# Editing a minibinder against TsaE

The target is the tRNA threonylcarbamoyladenosine biosynthesis protein TsaE from Gemmatimonadota.

Target sequence: MISLLDEAGLAGRALEFGRTLASGDVVWLEGELGAGKTTFVKALVQGLGVTTPATSPTYGLVHHYDAPGGPVYHVDCFRLRTPEEARDLDWETLCTGAALLIEWPERAGAWAPRASRRVLLAHTANPDVRRVEFV

Starting binder sequence: GLLTEEDAEDVLDEMDGLIDDYLDELLAATDDEDEKEMYRDMAEDLKRMLKKMAEEFLAEGEYTKEVLEKNSKDMFKDFKEKVGPQ

The two are predicted to dock like this:
Amino acid sequence: MISLLDEAGLAGRALEFGRTLASGDVVWLEGELGAGKTTFVKALVQGLGVTTPATSPTYGLVHHYDAPGGPVYHVDCFRLRTPEEARDLDWETLCTGAALLIEWPERAGAWAPRASRRVLLAHTANPDVRRVEFV
Amino acid sequence: GLLTEEDAEDVLDEMDGLIDDYLDELLAATDDEDEKEMYRDMAEDLKRMLKKMAEEFLAEGEYTKEVLEKNSKDMFKDFKEKVGPQ
Repeated sequence: MISLLDEAGLAGRALEFGRTLASGDVVWLEGELGAGKTTFVKALVQGLGVTTPATSPTYGLVHHYDAPGGPVYHVDCFRLRTPEEARDLDWETLCTGAALLIEWPERAGAWAPRASRRVLLAHTANPDVRRVEFV
Repeated sequence: GLLTEEDAEDVLDEMDGLIDDYLDELLAATDDEDEKEMYRDMAEDLKRMLKKMAEEFLAEGEYTKEVLEKNSKDMFKDFKEKVGPQ
């Protein structure tokens, strides 16, 4: 499903998408830098019932949200220098939460869990509109 | 106005300056040589991403300078959130 959405529409759709996630879902968030993936995540987790800011046990890579259905993990692989740096993450535990959200999964190589849900964000010729595709 | 090659060059030159200024901030915030090398590599990666985006926008022929500027600034903003001194 492809939609062309402004910022408010994107937030609303992300919230709705979050409501559809179930335990064991792995979401790959794909798209170029600046396409709105991190903002999409913030609205998405509200759909899972998150009301508090993320916490991180280690700086910058894994973000932990508390949701009624269990922890929601957001892993941002942008800063990974090699796929081997993703080897040290506890992927088994990260997959046990209410959802696992991964930005830049390709930078984690084979270590990133296979997606059950994929979201692609892209620019359009309108600077206020993004293209979002739910695969 | 549709985006011209001159427009794209102007936007990329401006962004290169902003990225270089931010890189100076990152380098000043650390004494770790491995971290400095990482920051230099990431700044160069950002410049390549911007150039690729500008080339794609030019090739597709439906984008304006304003769209390239907005998306370039969004890309840099996201970069700063992901690559920060701390």

All structures and binding outcomes described here are computed, and none has been tested by experiment.

1. Per the model, binding after the binder edits V67M and F79V moves sharply downward. In the starting design, both residues sit in helix 3, where V67 rests against target A125 and P127, and F79 against target L33 and F78. The edited binder cannot be placed reliably on the target. Shrinking an aromatic ring to valine may leave a hydrophobic gap, and methionine may crowd its site, but the effects cannot be separated. The starting design remains the baseline.

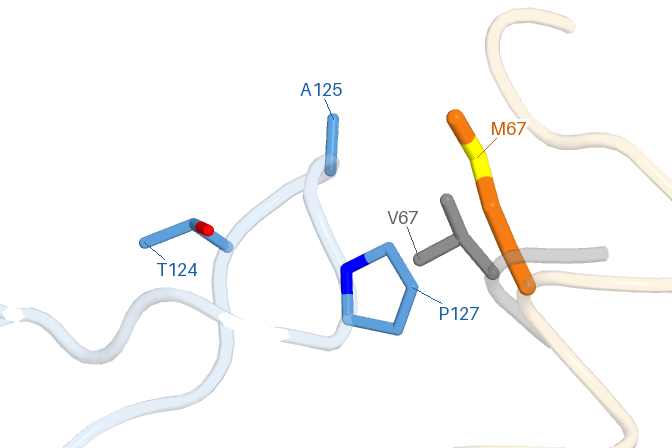
V67M beside target T124, A125 and P127, with the old side chain gray, the new one orange and target residues blue. Throughout, dashed lines are the polar contacts of just the one model drawn; the description keeps to bonds found in a majority of the models.

2. With N71Q and K82R in helix 3, the binder is predicted to outbind the baseline. N71 only leans on target H123, whereas the longer Q71 adds hydrogen bonds to target H123 and R130. R82 preserves lysine's salt bridges to target D76 and E103 and its contact with target F78, although it leaves target L33 and approaches the positive target K37. Glutamine's reach and arginine's broad charged group may each contribute. Both edits enter the baseline.

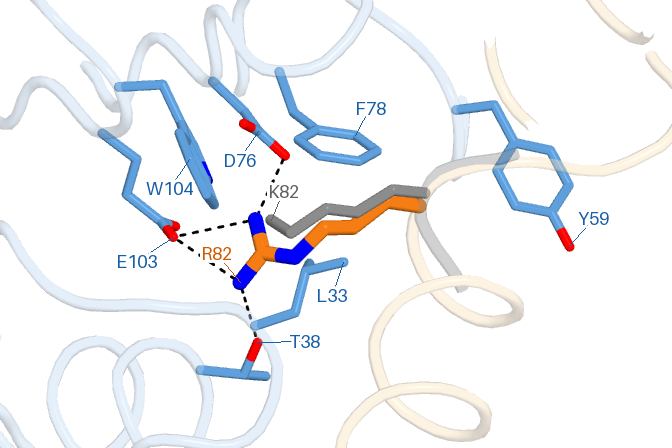
K82R among target residues including D76, F78 and E103.

3. The predicted effect of L46N and Y63M is weaker binding. Position 46, in helix 2, only grazes target L33 before and after. In the binder's loop, Y63 covers target T124 and A125, while M63 reaches only A125. The loss could reflect this smaller footprint or the cost of placing asparagine, a poor helix former, in helix 2. Neither edit is kept.

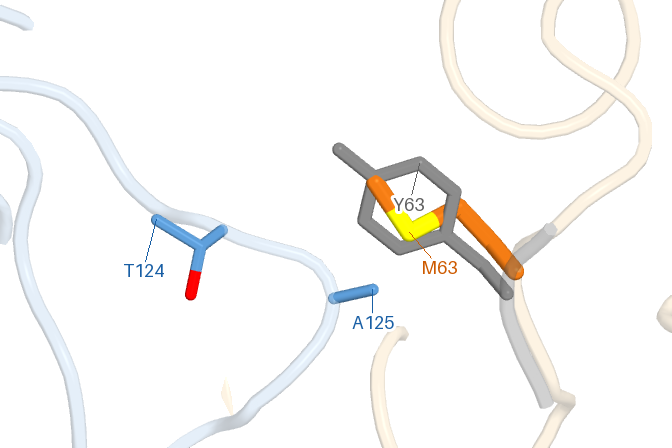
Y63M next to target T124 and A125.

4. In the presence of F79M, modeled binding is diminished. Methionine still meets target L33 and F78, but elsewhere binder M38 loses target R81 and binder M42 loses target F78. The rigid ring may therefore help seat the neighboring helix in a way that a flexible chain cannot. F79 stays.

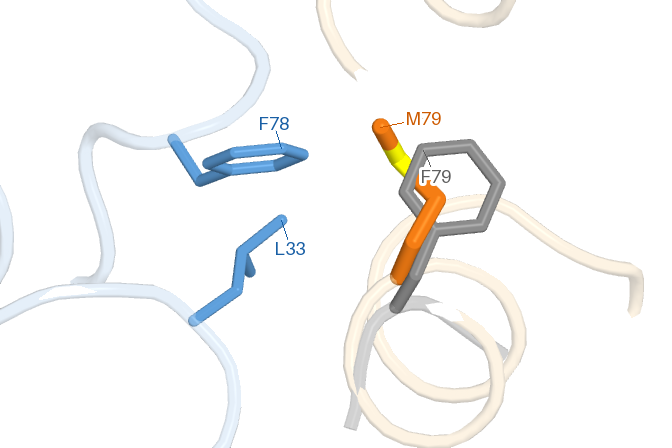
F79M against target L33 and F78.

5. Together, Q71K and D78E are predicted to hurt binding badly. K71 keeps the hydrogen bond to target H123 but replaces the one to target R130 with a close approach of positive charges. In helix 3, D78 fits against target L33 and G34 and hydrogen-bonds to the G34 backbone. E78 retains that bond and adds one to target T38, yet loses the packing on G34 and nears the negative target E103. Either repulsion could be costly, and both edits are dropped.

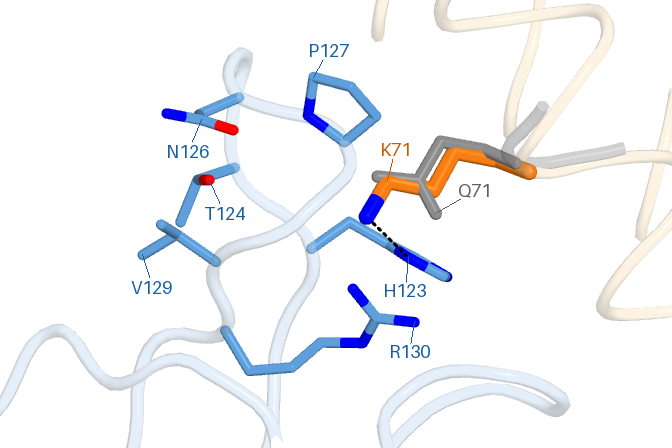
Q71K near target H123, P127 and R130.

6. Computed binding after R82D falls far below the baseline. Aspartate still touches target F78, but the salt bridges to target D76 and E103 vanish, and a negative charge now sits beside D76. Turning attraction into repulsion plausibly explains the loss, and R82 is retained.

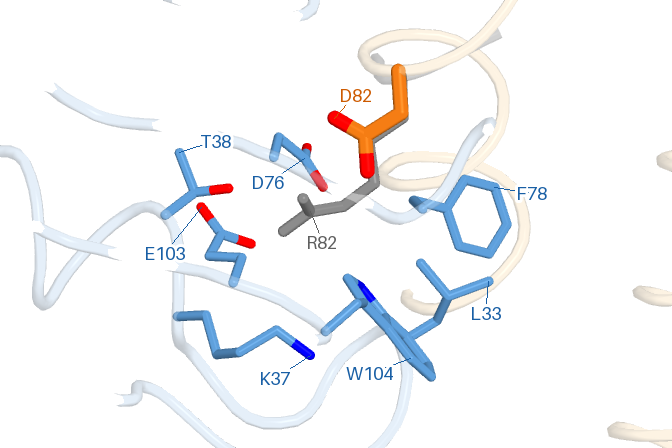
R82D with target K37, D76, F78 and E103 nearby.

7. With R82N in place, the binder is expected to underperform the baseline by a wide margin. Neutral asparagine keeps contact with target F78 but forms no salt bridge to target D76 or E103. Binder D41 also loses its bridge to target R81. Read with step 6, this suggests that avoiding repulsion is not enough, and that the site needs a long, positive side chain. The edit is discarded.

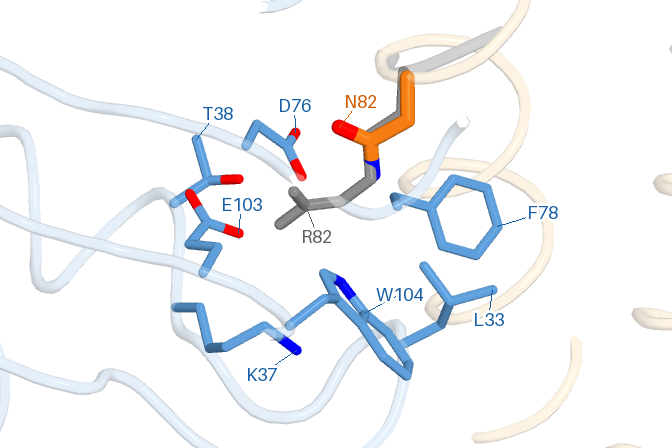
R82N facing target D76, F78 and E103.

8. The computed effect of M75A and E81A, both in helix 3, is that binding stays about the same. A75 still contacts target L33, as methionine does. E81 merely brushes target T38 and Y59, and A81 is similarly marginal near target T58 and Y59. Alanine suits a helix, and little contact seems to be sacrificed. The baseline is unchanged.

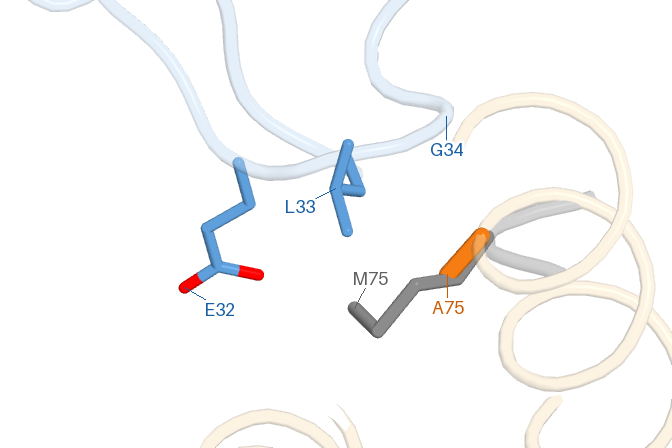
M75A alongside target E32, L33 and G34.

9. In the presence of the loop edits E62L and G84I, predicted binding is reduced. E62 lies against target A125, which L62 hardly reaches. G84 skims target Y59 and R79, whereas I84 makes no lasting contact, and the adjacent binder V83 loses target F78. Isoleucine may restrict a backbone shape that glycine allows, though either edit could be responsible. Both are set aside.

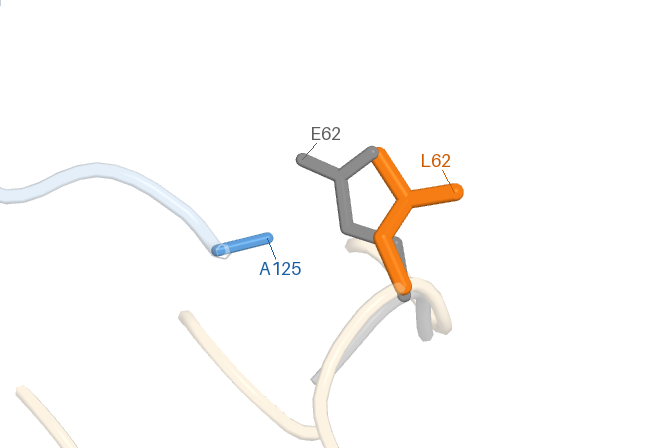
E62L beside target A125.

10. The pair E56R and V83I is roughly neutral for binding in the model. In helix 2, E56 sits near the like-charged target E32, and R56 turns this into a salt bridge. In helix 3, I83 contacts target F78 just as valine does. The contacts do not explain why the better charge pairing brings no clear gain. Neither edit is carried forward.

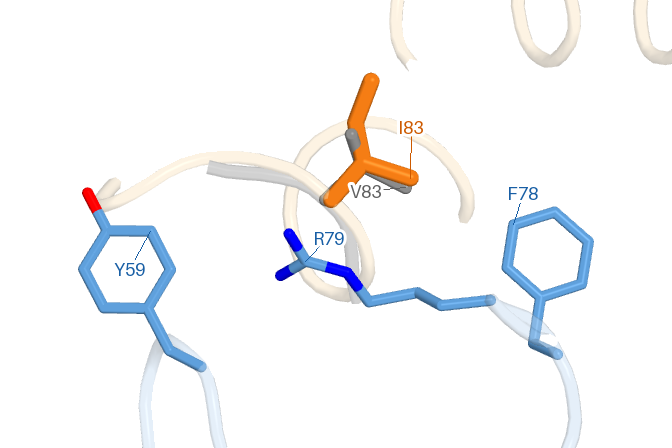
V83I near target Y59, F78 and R79.

11. Per the model, binding after Q71K alone moves downward. Lysine keeps the contacts with target H123 and gains packing and a backbone hydrogen bond at target P127. However, it puts a positive charge beside target R130, where glutamine offers a hydrogen bond, and this probably outweighs the gains. The decline is smaller than in step 5, suggesting that D78E adds to the damage there. Q71 stays.

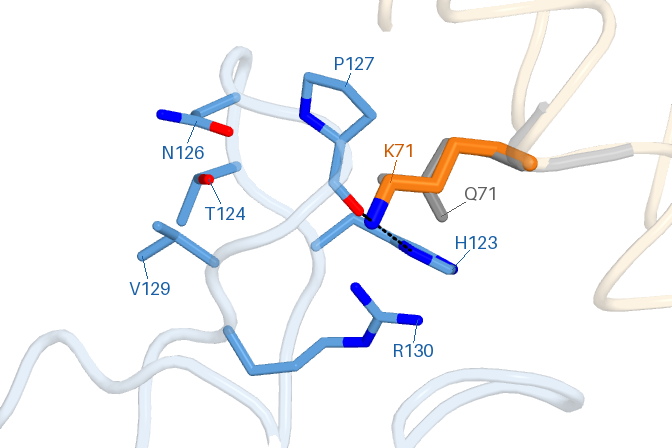
Q71K among target H123, N126, P127 and R130.

12. With D45G, Q71R, D78E and Q86K in place, the binder is predicted to fall far short of the baseline. G45 loses a faint contact with target R107, and K86 loses faint contacts with target Y59 and R79. R71 gains hydrogen bonds to the backbone of target T124, N126 and P127, but again brings positive charge near target R130. E78 keeps aspartate's contacts, while binder M49 loses target L33. Repulsion and a helix-loosening glycine are plausible causes, although no edit is isolated. All are rejected.

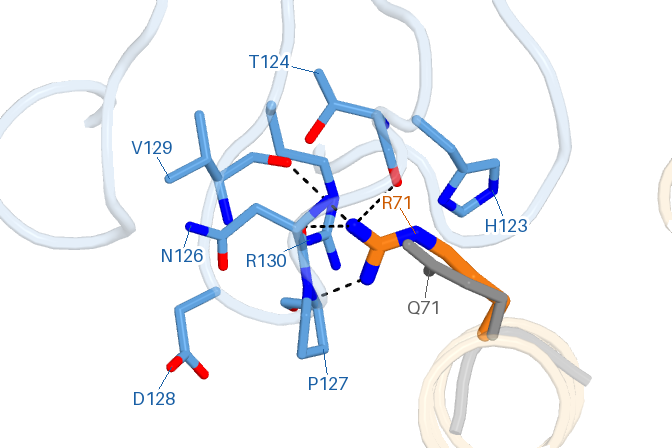
Q71R beside target H123, T124, N126, P127 and R130.

13. The expected effect of M49W and D74W is that binding gets weaker. In helix 2, M49 lies against target L33 and W104, while W49 keeps L33 and exchanges W104 for target F78. In helix 3, W74 gives up aspartate's salt bridge to target R130 and only grazes the surface. Binder Y63 also loses target T124. The added bulk apparently fails to repay what is lost, so the baseline stands.

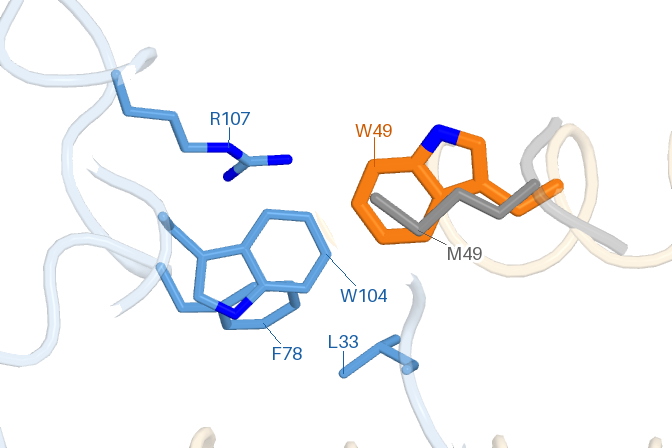
M49W with target L33, F78, W104 and R107.

14. In the presence of E37N, modeled binding appears essentially unaffected. This helix 2 residue goes from a salt bridge with target R81 to a glancing contact, and binder M49 loses target W104. The bridge seems to contribute little, as is common for charge pairs that compete with water. The baseline keeps E37.

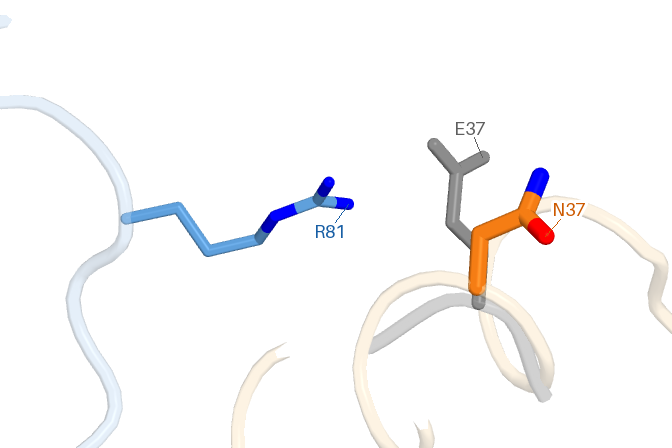
E37N next to target R81.

15. The M38F edit is predicted to help binding. In helix 2, M38 contacts target R81, whereas F38 spans target R79 and R81. Binder R82 and V83 also gain backbone hydrogen bonds to target R79, although binder M42 loses its contact with that residue. An aromatic face suits arginine side chains, and here it may steady the target loop against the end of helix 3. F38 joins the baseline.

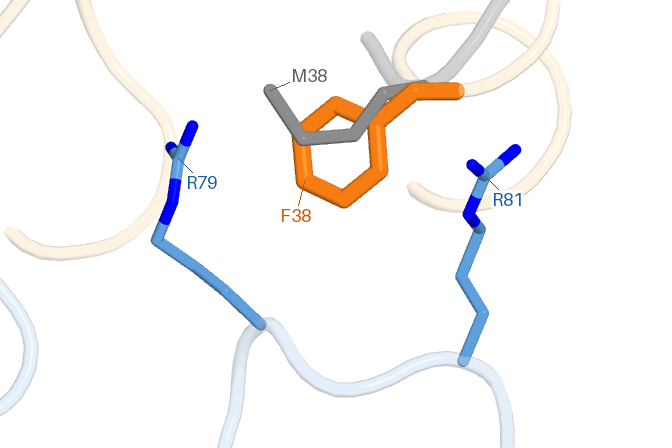
M38F against target R79 and R81.

16. After E37Q, F38Y, E56R and V83T, computed binding moves downward. Y38 keeps the contacts with target R79 and R81, T83 keeps those with target F78 and R79, and R56 bridges to target E32. Q37 loses a marginal contact with target R81. Elsewhere, binder Q71 gains a hydrogen bond to the target T124 backbone, but binder D41 loses its bridge to target R81 and binder M49 loses target F78. The new hydroxyls may be costly to bury, though the contacts single out no cause. None of the edits is kept.

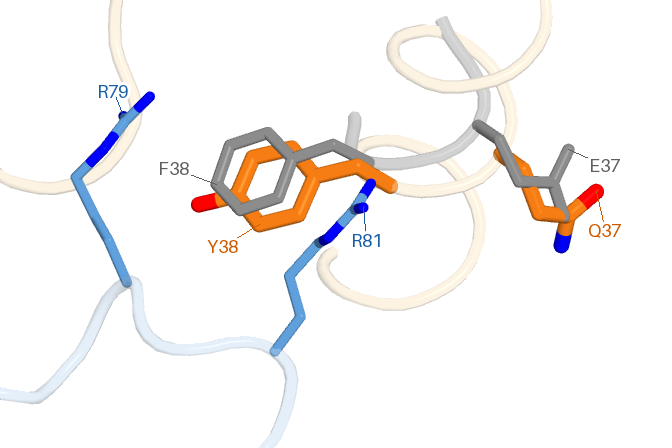
F38Y and E37Q near target R79 and R81.

17. With D45E, M53K, E56R and F57Y in helix 2, the binder is predicted to improve on the baseline. E45 preserves the salt bridge to target R107. M53 scarcely reaches target E32 and H123, whereas K53 bridges to the former and hydrogen-bonds to the latter. R56 replaces repulsion with a further bridge to target E32, and Y57 lightly touches target H123 and T124, where F57 has no stable contact. Binder Q71 gains a bond to the target T124 backbone and binder M75 gains target H123, while binder M49 and Y63 lose some packing. Because E56R accompanies no gain in steps 10 and 16, K53 or the combined positive charges may matter, but neither is tested alone. All four edits enter the baseline.

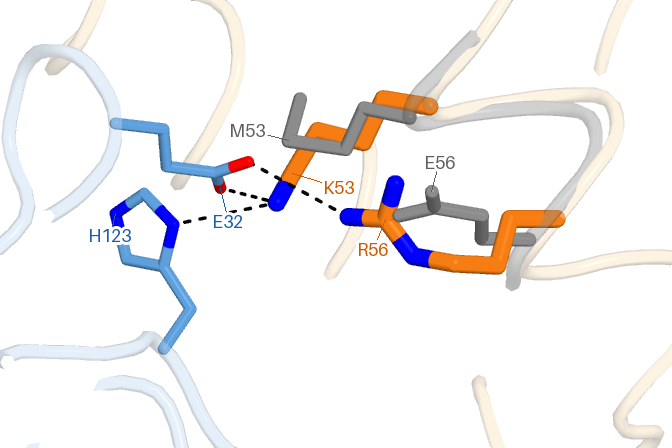
M53K and E56R beside target E32 and H123.

18. The modeled effect of K53R and D78E is much weaker binding. R53 retains lysine's bonds and adds packing against target H123. E78 keeps its hydrogen bond to the target G34 backbone but loses the packing there and approaches target E103. Binder R82 loses a hydrogen bond to target T38, and binder M75 loses target H123. Every step containing D78E fares very poorly, which suggests that glutamate is too long here, although it never appears alone. Both edits are dropped.

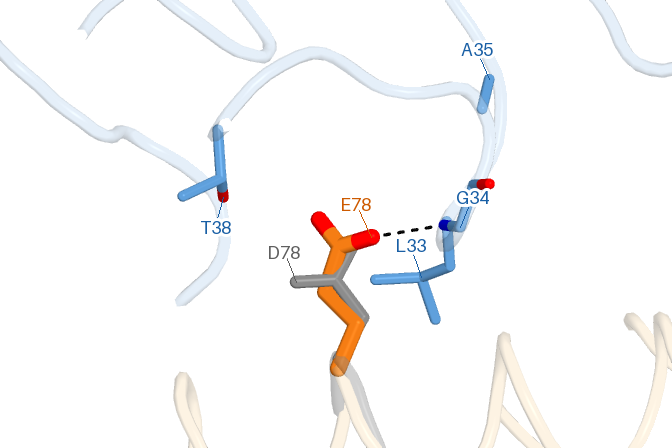
D78E near target L33, G34, A35 and T38.

19. The combination of M42Y and D78N is predicted to hurt binding severely. In helix 2, M42 contacts target F78, while Y42 also reaches target R79 and R81 and hydrogen-bonds to the backbone of target F78 and L80. N78 still rests on target L33 and G34 but loses the G34 backbone bond, and binder M75 loses target H123. Removing aspartate's charge and hydrogen bond may outweigh tyrosine's new contacts, though the bulkier ring could carry its own cost. The baseline is retained.

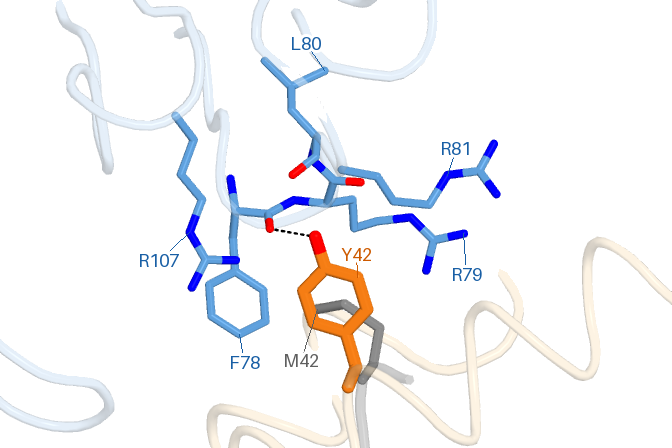
M42Y among target F78, R79, L80 and R81.

The best design is the baseline from step 17, which is predicted to bind far better than the start, with a confidently modeled interface. It carries M38F, D45E, M53K, E56R, F57Y, N71Q and K82R.

Final binder sequence: GLLTEEDAEDVLDEMDGLIDDYLDELLAATDDEDEKEFYRDMAEELKRMLKKKAERYLAEGEYTKEVLEKQSKDMFKDFKERVGPQ

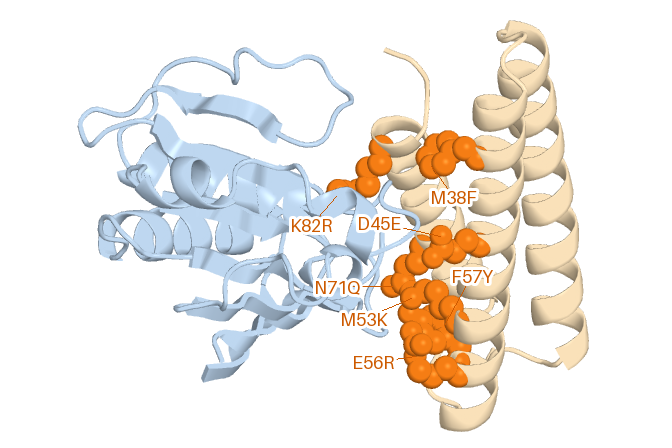
The final complex, with the target pale blue, the binder pale orange and side chains that differ from the start as orange spheres.

The predictions favor a binder that uses helices 2 and 3 to cover the target's hydrophobic patch at L33, F78 and W104. Phenylalanine is preferred at binder position 79, supported by nonpolar residues at 42, 49 and 83. Another phenylalanine at 38 suits target R79 and R81, while binder Y63 and V67 cover the target loop around A125.

Around this packing, the predictions favor matched polar groups: a long, positive side chain at binder position 82 for target D76 and E103, a short aspartate at 78 for the target G34 backbone, and neutral glutamine at 71 beside target H123. Positive residues at 53 and 56 facing target E32, with an acid at 45 facing target R107, are supported as a group.

The clearest things to avoid are aspartate or asparagine at binder position 82, positive charge at 71 and loss of the ring at 79. Replacing D78 is also disfavored, though that evidence comes only from combined edits.